# Minibinder mutations against a Mesorhizobium ATP-binding cassette protein

The target is an ATP-binding cassette domain-containing protein from an unclassified Mesorhizobium.

Target sequence: MVGRDIADLFKRESRPSGENLLEIKGLTTERITGIDLSVRKGEVLGIAGLMGAGRSELAKAIVGYDRRLGGTVSMNGIPVPPDSPHAAIVAGIGFAPEDRKHEALLMFRSILDNAALCVADRTSSFGLFSRRKALDVVSPLAAKMAIKAPDLDVPVAKLSGGNQQKVVLARWLARQPMLLILDEPTRGIDIGAKADIYRLIEELAAGGIGLILISSEMPELIGLADRVLVMAEGRITAELNRPHIDETSILRHAMPRAALQREGLAP

Starting binder sequence: MRDYYRFTFVEKENGYLYEIAAWVDEEKGRARIEAVAFDLDRGTIVSTLELEVPLSDVKSIKELRDLAEKLLRRVKRIVERQ

This is the structural model for those sequences.
């Protein structure tokens, strides 16, 4: 009942273009097998699945963190070399992994310092940090994302979890990616801050950025995604399009084949 | 500033960003030094080392810089061993 009302809250006004941005054929690593998918410019592609289904492993395979055993990854028709996070960045792919304070943010440092990290060479002169150059890059991003703080010198540790996540995203956006992969971007964030992240995702897609959204929260996938791929046991088990993006369909295809057979739910 | 002093040095090497920053709070009588290695390609913090000392234990800005450089060298060794 309530899920249908939530889906209406995330309705988007922009349409994905017909132009493919990301194309993956047969992508295989030690943890995922034979993944085929595409993402159009301005499209939000949701990835659903239970714990251990391979969702984060898919993200890592795309961005070259894990060894590619087979298949191809292409951006704008140009192959992305395997096993190279740098090649993924050059191809225009950004990756925001599941939020872990120790992995993403310098908690003692300011919003400004954290947001400028990925473009430190553009914000330094002769190896020395330039506050003016950093403000030129970060201030427009912080405003666009509505980071709630008195100023950009506030240490990130004093921010809410939602505003901390916005700082992580701003850091990647400073590189102007064409595709952004978000792994559990709202985990551990209060309900009010989740709404801000949802609006940001919608605005990024409306601006033409392709998104891959990995989430264990079904209302997010149902409300934000244009399409949903369901994963189980390192494989894609279904592609769901509107109006068939719903909790029952996602759960049905997320269950491991053996579990379905034990319950008498599959042939 | 009369209550605060900060310097930051940034160095890029082999896809890593190394940053050393020190803050001096003369009003509170403390200094904080942080050395960071950041993986520019993955967007992740690889290592941090931090030290906070009473200013009574640091007799000059030169000593503060020496401590900062010591922390930076240690962070670089941690990265090189991984």
């Amino acid at each position: 009942m309530v899920g249908r009302d939530i889906a209406d809250l995330f309705k988007r006004e922009s349409r994905p273009s017909g132009e493919n941005l990301l194309e993956i054929k047969g992508l295989t690593t030690e943890r995922i097998t034979g993944i085929d998918l595409s993402v159009r410019k301005g499209e939000v592609l949701g990835i659903a699945g239970l714990m251990g289904a391979g969702r984060s492993e898919l993200a890592k395979a795309i961005v070259g963190y894990d060894r590619r055993l087979g298949g191809t990854v292409s951006m704008n028709g140009i192959p992305v070399p395997p096993d190279s996070p740098h090649a993924a960045i050059v191809a225009g792919i950004g990756f925001a992994p599941e939020d872990r304070k120790h992995e993403a943010l310098l908690m003692f440092r300011s919003i400004l310092d954290n947001a400028a990290l990925c473009v430190a060479d553009r914000t330094s002169s002769f190896g020395l940090f330039s506050r003016r150059k950093a403000l030129d890059v970060v201030s427009p991003l912080a405003a666009k994302m509505a980071i709630k703080a008195p100023d950009l010198d506030v240490p990130v540790a004093k921010l809410s979890g939602g505003n901390q996540q916005k700082v992580v995203l701003a850091r990647w956006l400073a590189r102007q990616p064409m595709l952004l992969i978000l792994d559990e971007p709202t985990r551990g964030i209060d309900i009010g801050a989740k709404a801000d992240i949802y609006r940001l995702i919608e605005e990024l897609a409306a601006g033409g950025i392709g998104l891959i959204l990995i989430s264990s929260e079904m209302p997010e996938l149902i409300g934000l995604a244009d399409r949903v791929l369901v994963m189980a046991e390192g494989r894609i088990t279904a592609e769901l399009n509107r109006p068939h993006i719903d909790e029952t369909s996602i759960l049905r295809h997320a269950m491991p084949r053996a579990a379905l057979q034990r319950e008498g739910l599959a042939p | 500033m009369r209550d605060y002093y900060r310097f930051t040095f940034v160095e890029k090497e082999n896809g890593y960003l190394y940053e050393i920053a020190a803050w001096v709070d003369e009003e509170k009588g403390r200094a904080r030094i942080e050395a960071v290695a950041f993986d520019l390609d993955r967007g992740t913090i690889v290592s941090t080392l931090e030290l906070e000392v009473p200013l009574s234990d640091v007799k000059s800005i030169k000593e503060l810089r020496d401590l900062a450089e010591k922390l930076l060298r240690r962070v670089k060794r941690i990265v090189e061993r991984q």

All structures and binding outcomes here are computed predictions, not measurements.

## Histidine in place of Thr8

In the His8 mutant, the predicted interaction with the target is strengthened. Histidine keeps threonine's packing against target Phe129, adding a backbone hydrogen bond with it and a hydrogen bond to target Arg109. Better anchoring of the binder's first strand probably explains the gain. This becomes the current lead.

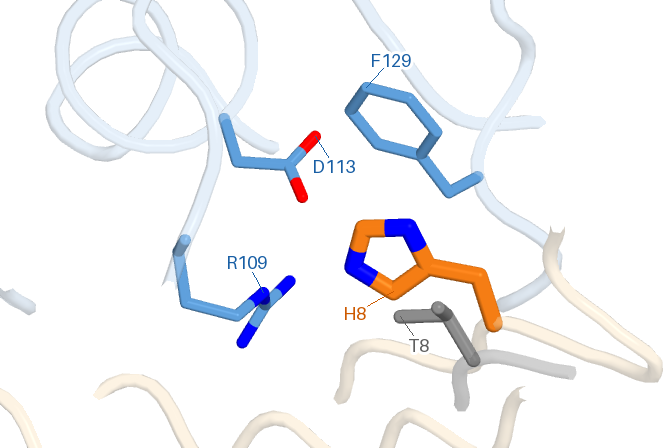
Histidine (orange) in place of Thr8 (gray), with target Arg109, Asp113 and Phe129 in blue. Each close-up shows one of several predicted models, with close polar atoms joined by dashes; the discussion ignores those that don't recur across predictions.

## Asparagine in place of Glu19, valine in place of Thr48

With Asn19 and Val48, the binder is predicted to bind more strongly than the current lead. On the second strand, Glu19 forms a salt bridge with target Arg109 but sits near the target's negative Asp113. Neutral asparagine hydrogen-bonds to Arg109, plausibly avoiding that repulsion, although binder His8 loses its own bond to the arginine. Position 48 only grazes target Leu106 either way. Neither mutation is tested alone, and both carry forward.

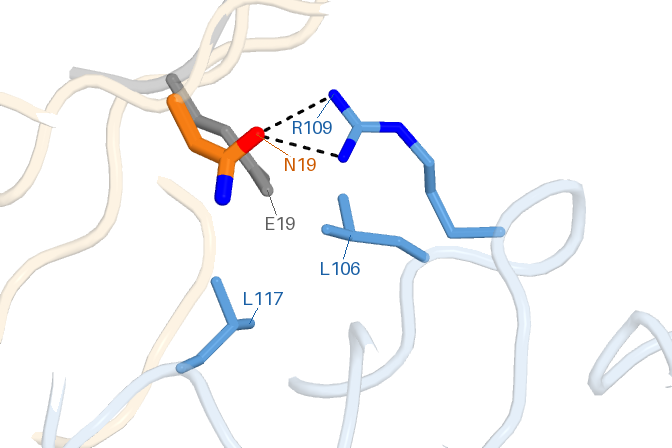
Asparagine in place of Glu19, with target Leu106, Arg109 and Leu117.

## Proline in place of Arg42, phenylalanine in place of Ile45

The binder with Pro42 and Phe45 is a weaker predicted hit than the current lead. In the loop, proline trades a backbone hydrogen bond to target Tyr65 for one to target Arg175. On the fourth strand, phenylalanine reaches target Leu117 but loses isoleucine's backbone pairing with target Glu103. Binder His8 also loses its pairing with target Phe129. These backbone losses may outweigh the new contacts, and both mutations are dropped.

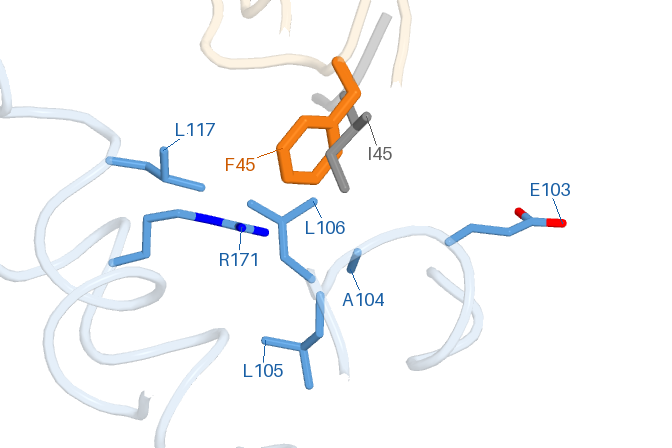
Phenylalanine in place of Ile45, with target Glu103, Ala104, Leu106 and Leu117.

## Tryptophan in place of Arg42

The model says tryptophan in place of Arg42 weakens the interface. The ring lies against target Tyr65 and Phe95, but the backbone hydrogen bond to Tyr65 and the contact with target Pro85 disappear. Proline loses the same bond, suggesting that loop placement matters more here than added aromatic surface. Arg42 stays.

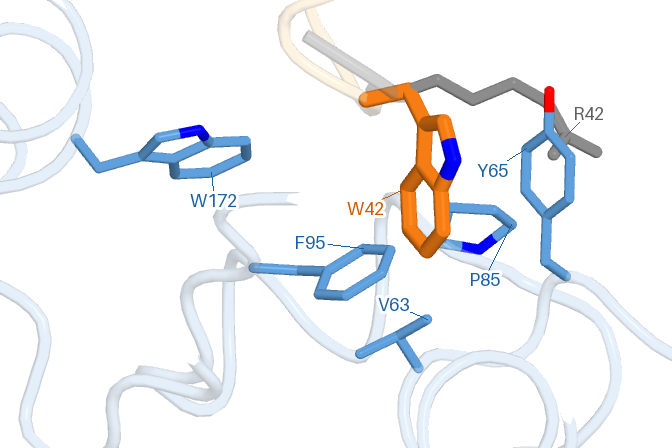
Tryptophan in place of Arg42, with target Tyr65, Pro85 and Phe95.

## Arginine in place of Tyr5, phenylalanine in place of Trp23

By the model's reckoning, the mutant with Arg5 and Phe23 is a stronger binder than the current lead. On the first strand, a salt bridge replaces tyrosine's hydrogen bond to target Asp113. On the second, the smaller ring rests against target Arg109, which tryptophan only brushes. Either could account for the gain, and both join the lead.

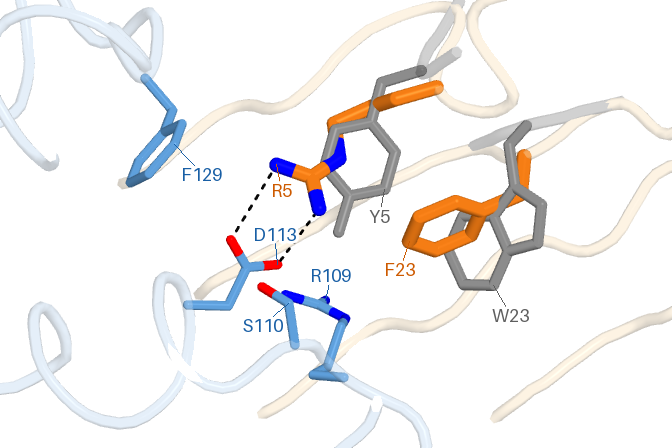
Arginine in place of Tyr5 and phenylalanine in place of Trp23, with target Arg109 and Asp113.

## Histidine in place of Gly15, aspartate in place of Glu34, glutamine in place of Glu50

In the mutant with His15, Asp34 and Gln50, the modelled interaction is strengthened. On the third strand, the shorter aspartate keeps the salt bridge with target Arg109 but gives up glutamate's packing and backbone hydrogen bond there. Gln50 just reaches target Phe108, while loop position 15 makes no lasting contact before or after. The contacts do not explain the gain. All three mutations carry forward.

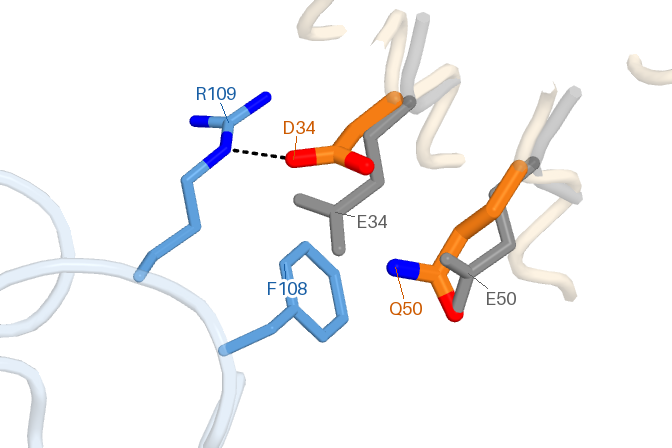
Aspartate in place of Glu34 and glutamine in place of Glu50, with target Phe108 and Arg109.

## Glutamate in place of Arg5, alanine in place of Ser47

With Glu5 and Ala47, the binder is expected to bind about as strongly as the current lead. The salt bridge with target Asp113 gives way to neighbouring negative charges, while position 47, on the fourth strand, stays off the interface. That bridge therefore seems to contribute little. The lead is unchanged.

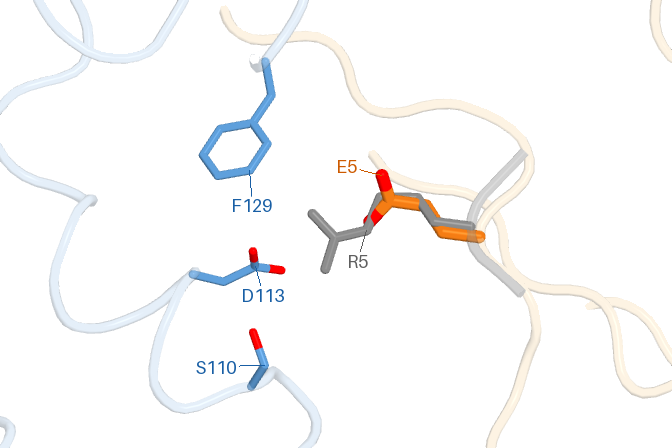
Glutamate in place of Arg5, with target Ser110, Asp113 and Phe129.

## Methionine in place of Phe38

The binder with Met38 is a weaker predicted hit than the current lead. From the third strand, both side chains contact target Leu117, Cys118 and Arg171, but with methionine, binder Ile45 loses its packing and backbone bond with target Glu103. The rigid ring may fill this patch better and support the adjacent strand. Phe38 stays.

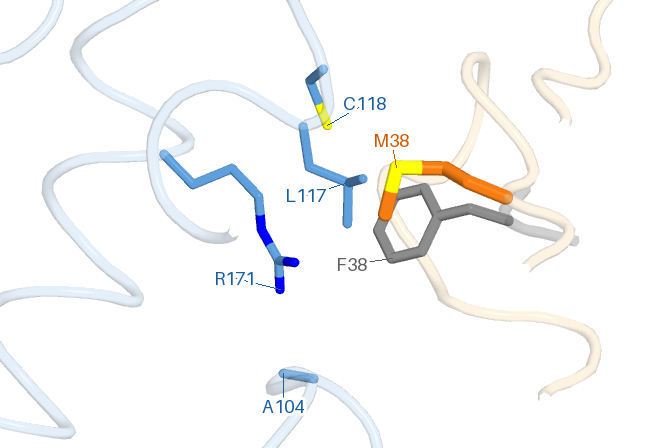
Methionine in place of Phe38, with target Leu117, Cys118 and Arg171.

## Isoleucine in place of Val36, proline in place of Leu40

The model says Ile36 and Pro40 together weaken the interface. Isoleucine meets target Leu106 as valine does. Proline keeps the loop's backbone hydrogen bond to target Arg175 but loses leucine's contact with target Cys118, and binder Leu17 and Asn19 come away from target Leu117. Reduced nonpolar packing is a likely cause. Neither mutation is kept.

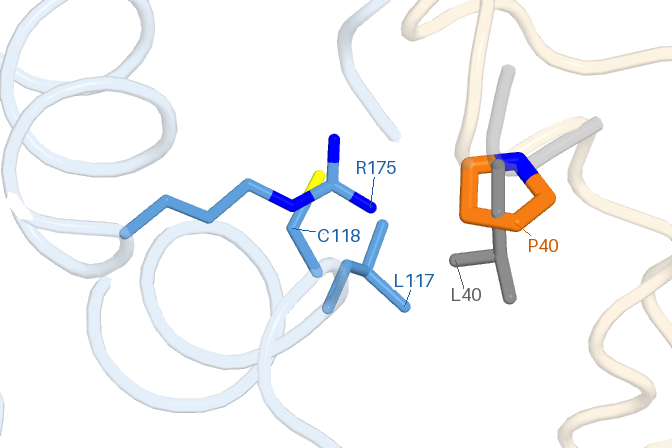
Proline in place of Leu40, with target Leu117, Cys118 and Arg175.

## Glutamate in place of Arg5, valine in place of Ile20

By the model's reckoning, the mutant with Glu5 and Val20 is about as good a binder as the current lead. Position 20, on the second strand, only skims target Arg109 with either side chain. Losing the salt bridge to target Asp113 is again tolerated, reinforcing the inference that it is dispensable. The lead stands.

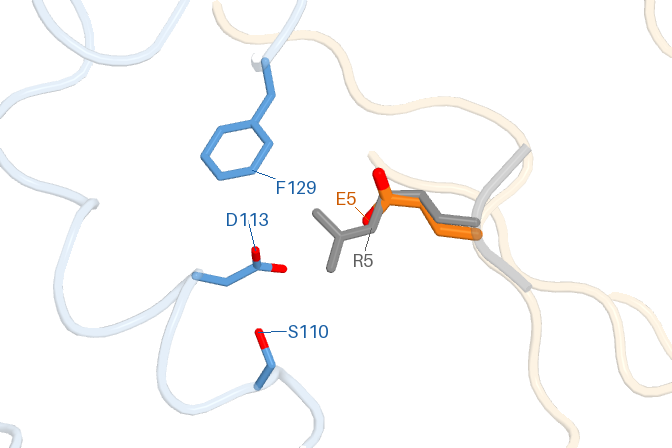
Glutamate in place of Arg5, with target Ser110, Asp113 and Phe129.

## Lysine in place of Glu27

In the Lys27 mutant, the predicted interaction is preserved. Neither side chain makes a lasting target contact from this loop, which probably explains why reversing the charge matters so little. Glu27 stays.

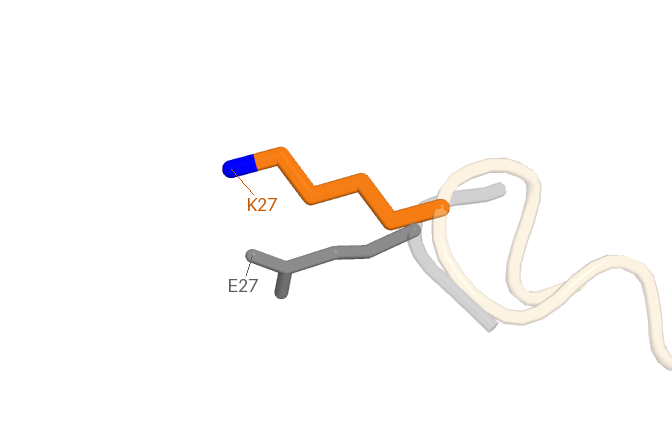
Lysine in place of Glu27, with no target residue close enough to draw.

## Tyrosine in place of Phe38, aspartate in place of Leu40

With Tyr38 and Asp40, the binder is predicted to bind far more weakly than the current lead. Tyrosine retains phenylalanine's partners, while aspartate gains a salt bridge with target Arg175 and loses contact with target Cys118. Binder Leu17 also leaves target Leu117. Burying polar groups at this largely nonpolar patch may cost more than the bridge returns, though each mutation's share is unknown. Both are dropped.

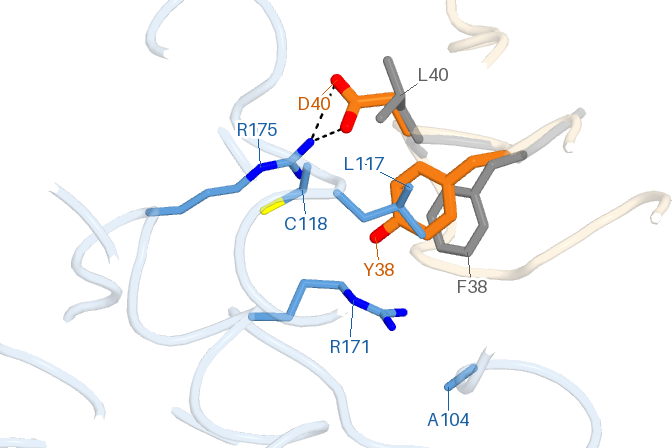
Tyrosine in place of Phe38 and aspartate in place of Leu40, with target Leu117, Cys118, Arg171 and Arg175.

## Glutamine in place of Phe23, phenylalanine in place of both Leu40 and Gln50

The binder with Gln23, Phe40 and Phe50 is a weaker predicted hit than the current lead. Gln23 only brushes target Arg109, and Phe50 loses a marginal contact with target Phe108. Phe40 keeps leucine's contacts, yet binder Leu17 and Asn19 separate from target Leu117. The missing ring at 23 or the extra bulk at 40 could be responsible. None is kept.

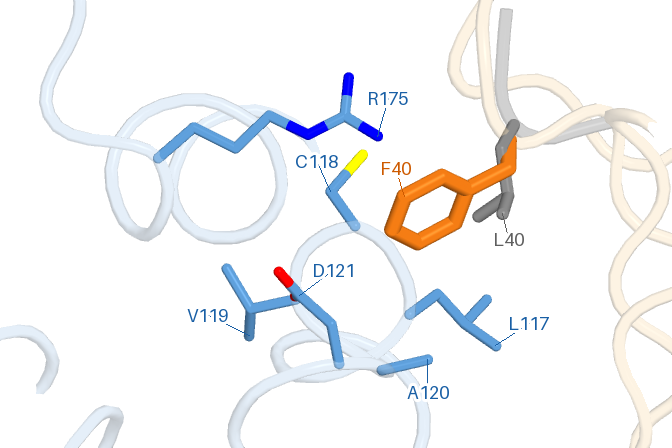
Phenylalanine in place of Leu40, with target Leu117, Cys118 and Arg175.

## Asparagine in place of Phe9, valine in place of Ala21, tryptophan in place of Phe38

The model says Asn9, Val21 and Trp38 together greatly weaken the interface. Position 9 remains at the fringe of target Gly127 and Leu128. Val21 now presses against target Arg109 and Trp38 reaches target Ala104, while binder Phe23 and Ile45 lose those respective contacts. The larger side chains may be displacing well-placed neighbours. The lead is unchanged.

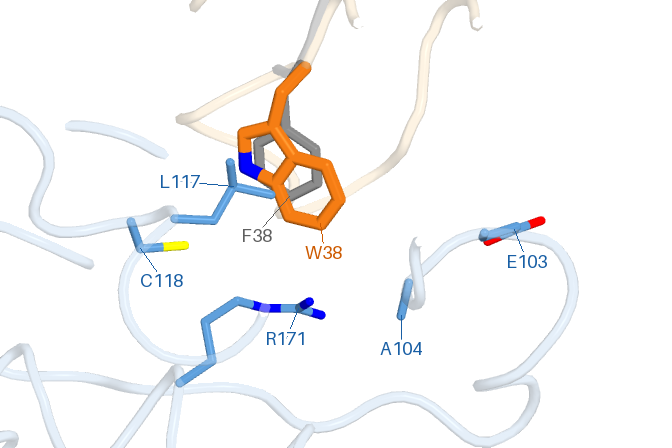
Tryptophan in place of Phe38, with target Ala104, Leu117, Cys118 and Arg171.

## The final design

The best design carries Arg5, His8, His15, Asn19, Phe23, Asp34, Val48 and Gln50. It is predicted to bind far better than the starting binder, and its interface is modelled with confidence.

Final binder sequence: MRDYRRFHFVEKENHYLYNIAAFVDEEKGRARIDAVAFDLDRGTIVSVLQLEVPLSDVKSIKELRDLAEKLLRRVKRIVERQ

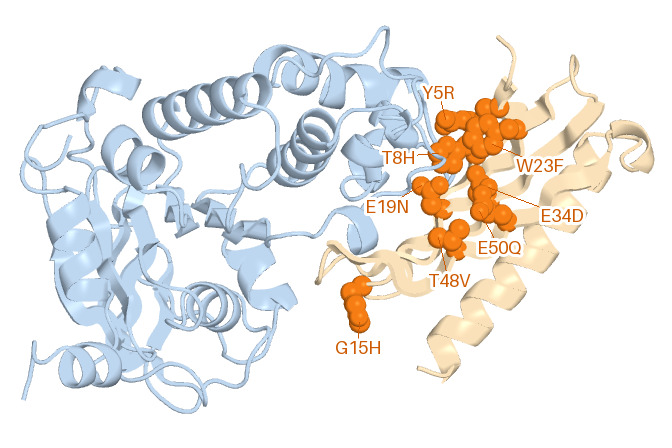
The final complex, with the target pale blue, the binder pale orange and side chains that differ from the start as orange spheres.

## What this target wants from a binder

Around target Leu117, Cys118 and Arg171, the predictions favor closely fitting nonpolar side chains: phenylalanine at binder position 38 and, less certainly, leucine at 40. Avoid methionine at 38. Tyrosine or tryptophan there, and proline, aspartate or phenylalanine at 40, also look unfavorable, though each appears only alongside other mutations.

Around target Arg109, the favored combination is a neutral hydrogen-bonding residue at binder position 19, phenylalanine at 23 and a short acid at 34. An acid at 19 may sit too near target Asp113, whereas charge at binder positions 5 and 27 seems to matter little.

The predictions also favor keeping the backbone hydrogen bonds from binder His8, Val10, Leu40, Arg42 and Ile45 to target Phe129, Gly127, Arg175, Tyr65 and Glu103, respectively. Histidine at 8 helps on its own, and branched nonpolar side chains at 36 and 45 cover target Leu106. Avoid bulky replacements at 42 or 45 that gain packing at the expense of a backbone bond.